Shaping a minibinder against the chaperone NapD

The starting design was a 72-residue minibinder that laid two helices across the strands of its target, the chaperone NapD from Pectobacterium. All structures and outcomes here came from computation, and none was measured in an experiment.

Target sequence: MSTVWHVCSVVVHVNPAQLAAVDEALATQPNLEVGASDSDTGKMVVVLESDSEDALLKQIASIRELTGVLAVSLVYHQLDEPSFDEQSFAFDEQPLDQQAQGEEIL

Starting binder sequence: MNRRRRRRKIILAAMTEEMRRDIPELFPIFASSLAEFAAAIDDGDDDGIRRFRRLARAFSNFKEVYDAIKSQ

In silico complex, binder last:
Amino acid sequence: MSTVWHVCSVVVHVNPAQLAAVDEALATQPNLEVGASDSDTGKMVVVLESDSEDALLKQIASIRELTGVLAVSLVYHQLDEPSFDEQSFAFDEQPLDQQAQGEEIL
Amino acid sequence: MNRRRRRRKIILAAMTEEMRRDIPELFPIFASSLAEFAAAIDDGDDDGIRRFRRLARAFSNFKEVYDAIKSQ
């Protein structure tokens, strides 16, 4: 059995004066990591992970509502197995070309 | 079935003018923070290793977006 993982990175734009408070609020959330913070511009890269797209989207919406947050912009959205899994083939998966799977129509 | 249950990776890059400006500025900061995170993991810190793997995966995807911007 495999679970579809959702991994997003978003850029969170905050009022620079409130960056420390936003960072503190984000640190209380599960499955969330801050990958980068630029205090000069008030930009943060925030990484979110979940097995539920709905939960992920709700978490993004709640971040947008935090005091000091001015905007949240999506950088990418991955729907797949974790990339460090030996069976993860993010770049060696063919687009299900027909030669390898004459079985789709089964 | 023809389409075996593939593990797929979908990268959604919304290339706005803000992102074209912001991503290159944030990329080196993310890289540096990831290296510092890795250096701070103590022996037996399974939670720290798990969190590092999450950040490393995210950084790899972030780098793809960065590379796409640089190639424009």
């Amino acid at each position: 059995m495999s679970t579809v993982w959702h991994v997003c990175s978003v850029v969170v734009h905050v009022n620079p004066a409130q960056l420390a408070a936003v960072d503190e609020a984000l640190a209380t959330q599960p499955n969330l990591e801050v990958g980068a913070s630029d205090s000069d511009t008030g930009k943060m890269v925030v990484v979110l992970e979940s097995d539920s797209e709905d939960a992920l989207l709700k978490q993004i919406a709640s971040i947008r509502e935090l005091t000091g947050v001015l905007a949240v912009s999506l950088v990418y959205h991955q729907l797949d197995e974790p990339s460090f899994d030996e069976q993860s083939f993010a770049f060696d998966e063919q687009p299900l070309d027909q030669q390898a799977q004459g079985e789709e129509i089964l | 079935m023809n389409r075996r249950r593939r593990r797929r990776k979908i990268i959604l890059a919304a290339m706005t003018e803000e992102m074209r400006r912001d991503i290159p500025e944030l990329f080196p900061i993310f890289a540096s923070s990831l290296a510092e995170f890795a250096a701070a993991i103590d022996d037996g810190d399974d939670d720290g290793i798990r969190r590092f793997r999450r950040l490393a995966r995210a950084f790899s995807n972030f780098k793809e977006v960065y590379d796409a911007i640089k190639s424009q």

From the binder's first helix, M19, I23, L26 and F30 covered a hydrophobic patch that included the target's V11, V45 and V75. Binder I29 lay against target A36 and D38, and binder D22 formed a salt bridge with target K43. From the second helix, A58, N61, F62 and V65 met the target's V45, V47, V75, Y76 and Q78, while R51, R54 and R57 paired with its acidic E33 and E49. A short binder strand brought R7 against target E81. A script chose the mutations, and each design was built on and compared with the best so far, the incumbent.

1. Changing F to M at position 62, in the second helix, was predicted to be severely damaging. The phenylalanine had rested on the target's V45 and V75, and with methionine the binder could no longer be placed reliably. Both side chains are hydrophobic, so the inference was that these valines suit a broad, rigid ring better than a thin, flexible chain.

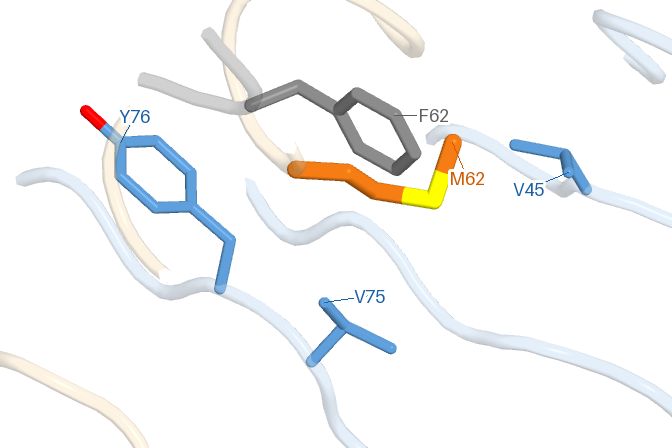
F to M at position 62 is shown beside target V45, V75 and Y76, with the old side chain gray, the new one orange and the target's residues blue. Dashes in these pictures mark polar contacts in a single prediction; the text goes by what most predictions agree on, which may be fewer bonds.

2. N to F at position 2 and R to F at position 4, both in the N-terminal loop, were predicted to be tolerated, with little change in rank. Neither original residue had held a steady contact. The pose shifted, but F2 only grazed target E104 and F4 only grazed target Q87, so the rings apparently found little to bury themselves against. The incumbent stayed.

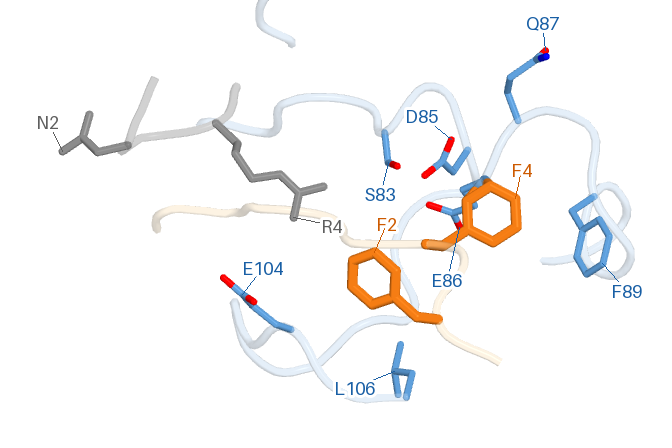
N to F at position 2 and R to F at position 4 are shown near target Q87, F89 and E104, with the old binder laid onto the new pose.

3. The design with I to S at position 10, in the strand, and L to T at position 12, in the following loop, scored below the incumbent. Binder I10 had brushed target H77 and Q78, and L12 had brushed target V75 and Y76. The smaller polar replacements kept no steady contact, and in the shifted pose binder R57 lost its salt bridge to target E49. Light hydrophobic contact may have helped seat this segment, though the two effects could not be separated.

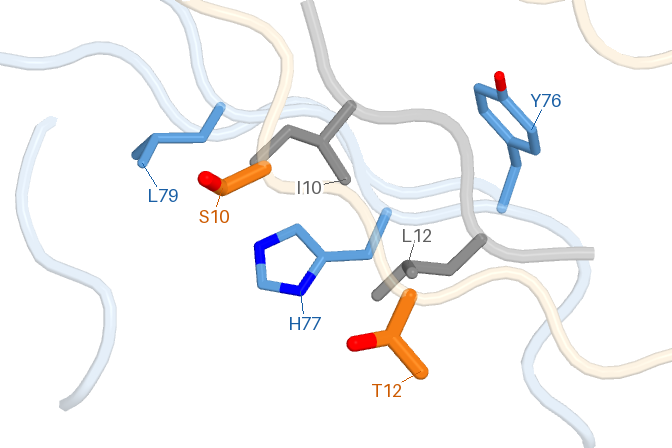
I to S at position 10 and L to T at position 12 are shown with target Y76, H77 and L79.

4. With I to Y at position 29, in the first helix, and A to N at position 58, in the second, predicted affinity was far lower. Binder I29 had lain against target A36 and D38, while A58 had sat on target V47 and hydrogen-bonded through its backbone to target Y76. The new design had no dependable pose. Both replacements were larger and more polar, and either might have disrupted a close fit.

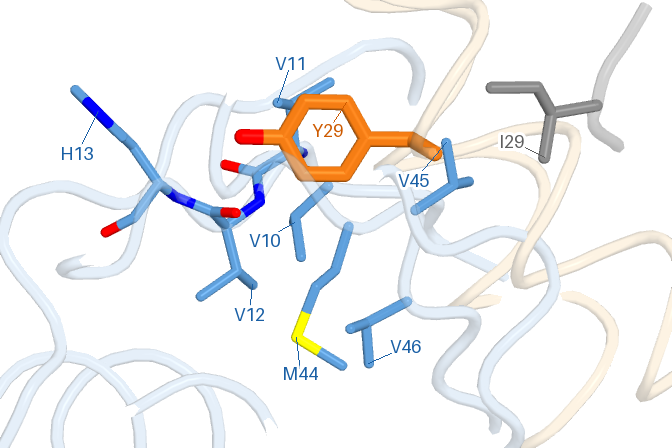
I to Y at position 29 is shown near target V11, M44 and V45, with the variant laid onto the earlier design's pose.

5. R to F at position 6, in the N-terminal loop, ranked far worse. The arginine had made only glancing contact with the target's E93 and L96, yet the mutant could not be docked with confidence. A positive charge may be useful near the target's acidic tail, but such faint contacts did not explain so large a loss.

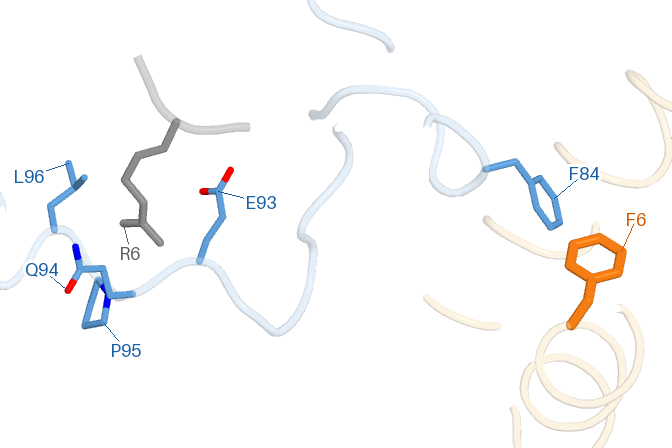
R to F at position 6 is shown near target F84, E93 and L96, with the variant laid onto the earlier design's pose.

6. I to P at position 11, in the strand, scored about level with the incumbent and was not kept. The isoleucine had skimmed target Y76 and H77, and the proline made no steady contact. As the pose moved, binder R7, I10 and M19 gained contacts with target Q78, L74 and S73, respectively. Proline usually suits strands poorly because it lacks a backbone NH, but these gains may have offset any cost.

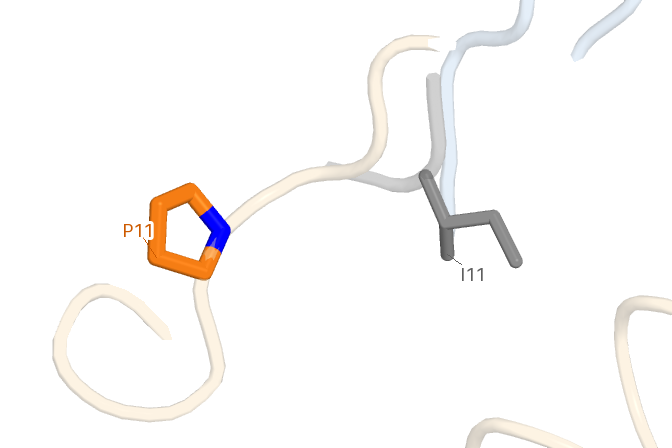
I to P at position 11 is shown with the old binder laid onto the new pose and no target residue near enough to draw.

7. Replacing A with L at position 58 was computed to be strongly unfavorable. The alanine had held the second helix close to target V47 and Y76, and with leucine no reliable binding pose emerged. Leucine is nonpolar and forms helices readily, so lack of room was the likely problem. Crowding would also fit the earlier design that carried asparagine here.

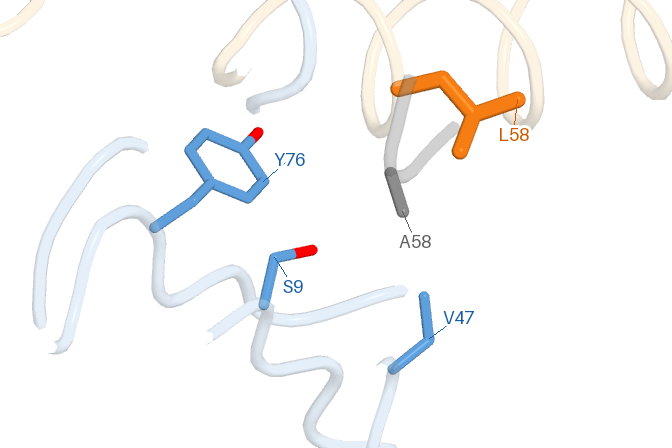
A to L at position 58 is shown among target S9, V47 and Y76.

8. The mutation of F to M at position 30, in the first helix, lowered predicted affinity. Methionine kept the phenylalanine's contacts with target G35 and V45 and added A36, but the binder shifted. Its R6 gained a salt bridge to target D80, and its E25 moved away from the like-charged target D38. Against that, binder D22 stopped lying against target K43, and binder R57 lost its salt bridge to target E49. Glycine leaves a flat spot on a strand, and a ring probably covered it better.

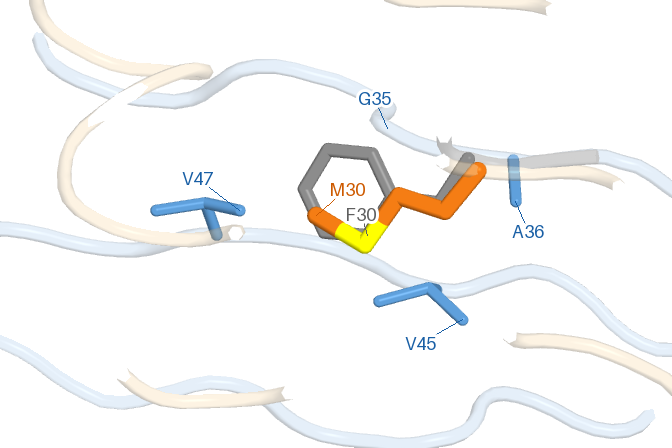
F to M at position 30 is shown over target G35, A36, V45 and V47.

9. A to P at position 13, in the loop after the strand, was predicted to be advantageous. Alanine had scarcely reached target V75, whereas proline settled against both L74 and V75. In the adjusted pose binder L12 came to rest on target Y76, although binder R54 no longer leaned on target N31. The proline ring plausibly added nonpolar contact while stiffening the loop in a useful shape. This design became the incumbent.

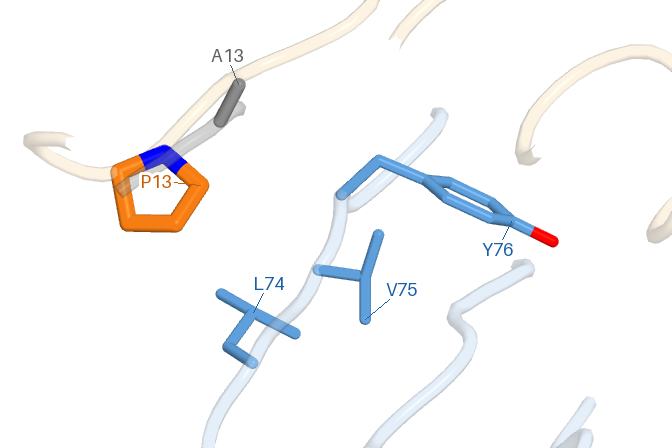
A to P at position 13 is shown beside target L74, V75 and Y76, with the old binder laid onto the new pose.

10. F to N at position 30 scored far below the new incumbent. The phenylalanine had spanned target G35, A36 and V45, and with asparagine the model found no trustworthy placement. A short polar amide is a poor cover for a nonpolar surface. Taken with the milder loss for methionine, this suggested that both hydrophobicity and shape mattered here.

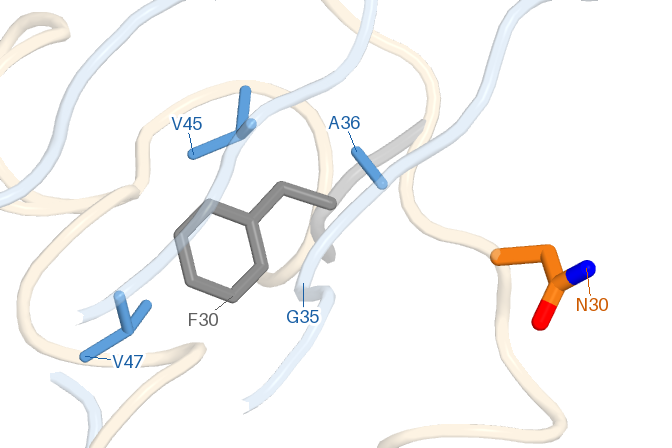
F to N at position 30 is shown near target G35, A36, V45 and V47, with the variant laid onto the earlier design's pose.

11. Predicted affinity fell sharply with N to F at position 61, in the second helix. The asparagine had touched target Y76 and hydrogen-bonded to target Q78. Phenylalanine contacted both without that bond, and the pose shifted, returning binder R54 to target N31. The ring may have been too bulky for this spot, but the contacts alone did not account for the size of the drop.

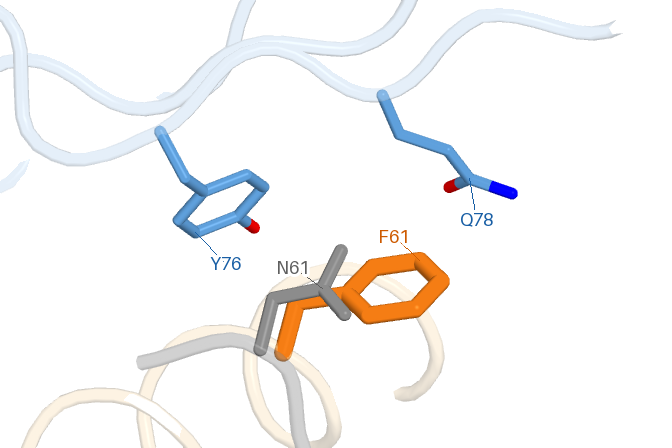
N to F at position 61 is shown next to target Y76 and Q78.

12. P to S at position 13, together with I to V at position 29, was computed to be highly unfavorable. Serine gave up the proline's hold on target L74 and V75, and the shorter valine kept target A36 but lost D38. The binder's strand also loosened: R7 lost a backbone hydrogen bond with target E81, I10 left target Q78, and I11 left target L79. This fitted the idea that proline steadied the strand, although the valine may have shared in the loss.

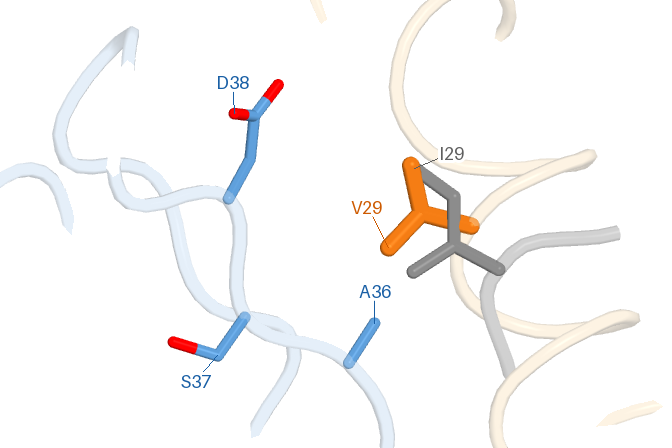
I to V at position 29 is shown with target A36, S37 and D38.

13. A design combining N to F at position 2 with N to V at position 61 ranked better. Position 2 had no steady target contact before or after. Valine stayed against target Y76 without the hydrogen bond to Q78, and in the shifted pose binder R57 lost a salt bridge to target D80. The hydrogen bond thus appeared dispensable, and a compact nonpolar side chain may suit Y76 better than a large ring. Neither mutation was tested alone, so the gain belonged to the pair, and both were carried into the new incumbent.

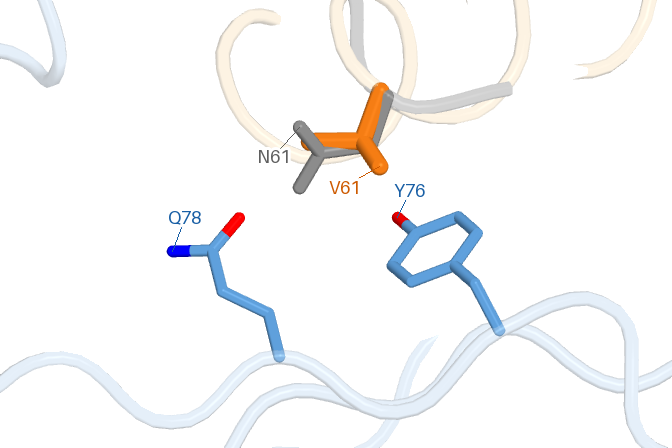
N to V at position 61 is shown next to target Y76 and Q78.

14. I to G at position 10, in the strand, with S to R at position 33, in the first helix, was predicted to be very damaging. Binder I10 had lightly touched target Y76, H77 and Q78, and glycine lost the touch on Y76. Arginine pressed on target G35, which serine had only skimmed along with A36. The pose moved, binder R7 and K9 lost their backbone hydrogen bonds to target E81 and L79, and binder I11 came off L79. Flexible glycine could have weakened the strand pairing, or the long arginine could have displaced the helix.

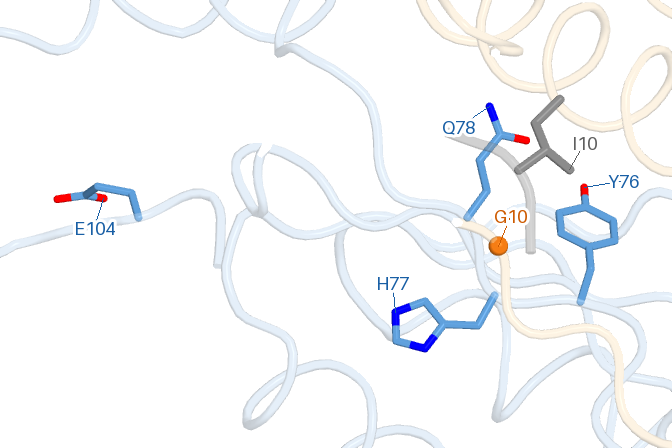
I to G at position 10 is shown near target Y76, H77 and Q78.

15. Pairing I to G at position 10 with E to D at position 64, in the second helix, also ranked much worse. Glycine made only faint contacts with target H77, Q78 and L79, and neither acid at position 64 had a steady contact. Binder R7 again lost its backbone bond to target E81, I11 left target L79, and V65 left target V75. Binder R54 and L55 reached target V47, but binder E25 drew near the like-charged target D38. The repeated loosening of the strand cast suspicion on glycine, though aspartate can also weaken a helix.

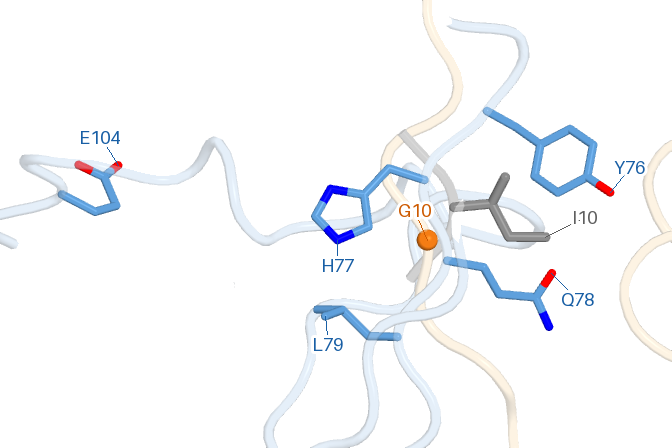
I to G at position 10 is shown near target Y76, H77, Q78 and L79.

16. With I to H at position 10 and L to A at position 26, in the first helix, the design scored far below the incumbent. Histidine retained only a light touch on target H77. Leucine had reached target V11, K43 and V45, whereas alanine reached only V11. Binder D22 moved from target K43 toward V11 and hydrogen-bonded to target S73, which binder M19 left, while binder S33 settled on target A36. The helix may have slid into space vacated by leucine, but the histidine's share remained unknown.

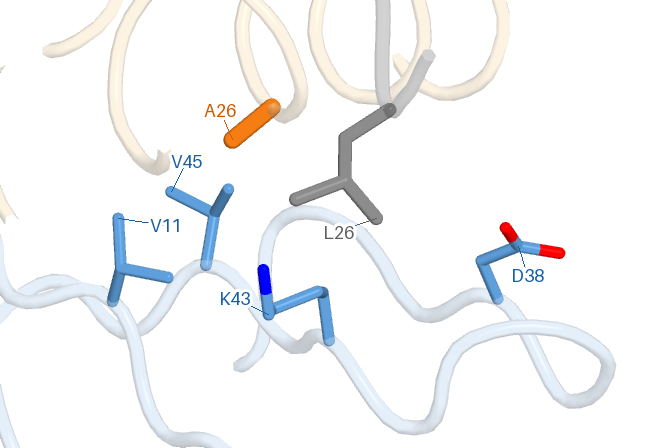
L to A at position 26 is shown with target V11, D38, K43 and V45.

The best design overall was design 13, carrying N to F at position 2, A to P at position 13 and N to V at position 61. It ranked better than the start, and its interface was predicted with confidence.

Final binder sequence: MFRRRRRRKIILPAMTEEMRRDIPELFPIFASSLAEFAAAIDDGDDDGIRRFRRLARAFSVFKEVYDAIKSQ

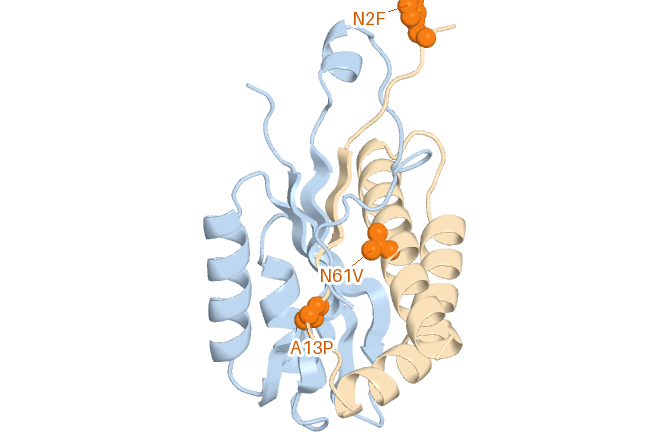
The whole final complex is shown with the target pale blue, the binder pale orange and the side chains that differ from the start as orange spheres.

For this target, the predictions favored a closely fitted hydrophobic face. That meant phenylalanine at binder positions 30 and 62, over target G35, V45 and V75, and a small alanine at 58, beside target V47 and Y76. Proline at 13 suited target L74 and V75. Valine at 61 appeared to suit target Y76, though it was tested only alongside F2. Paired mutations likewise gave tentative support to keeping the aliphatic binder residues I10, L26 and I29.

Around that face, the best model joined binder R7, K9 and I11 to target E81, L79 and H77 through backbone hydrogen bonds. It also placed binder R6, R51 and R54 opposite target D80, E33 and E49, and binder D22 opposite target K43. The predictions argued against giving up the rings at 30 and 62, enlarging position 58, putting phenylalanine at 6 or 61 and, less certainly, loosening the strand with glycine at 10.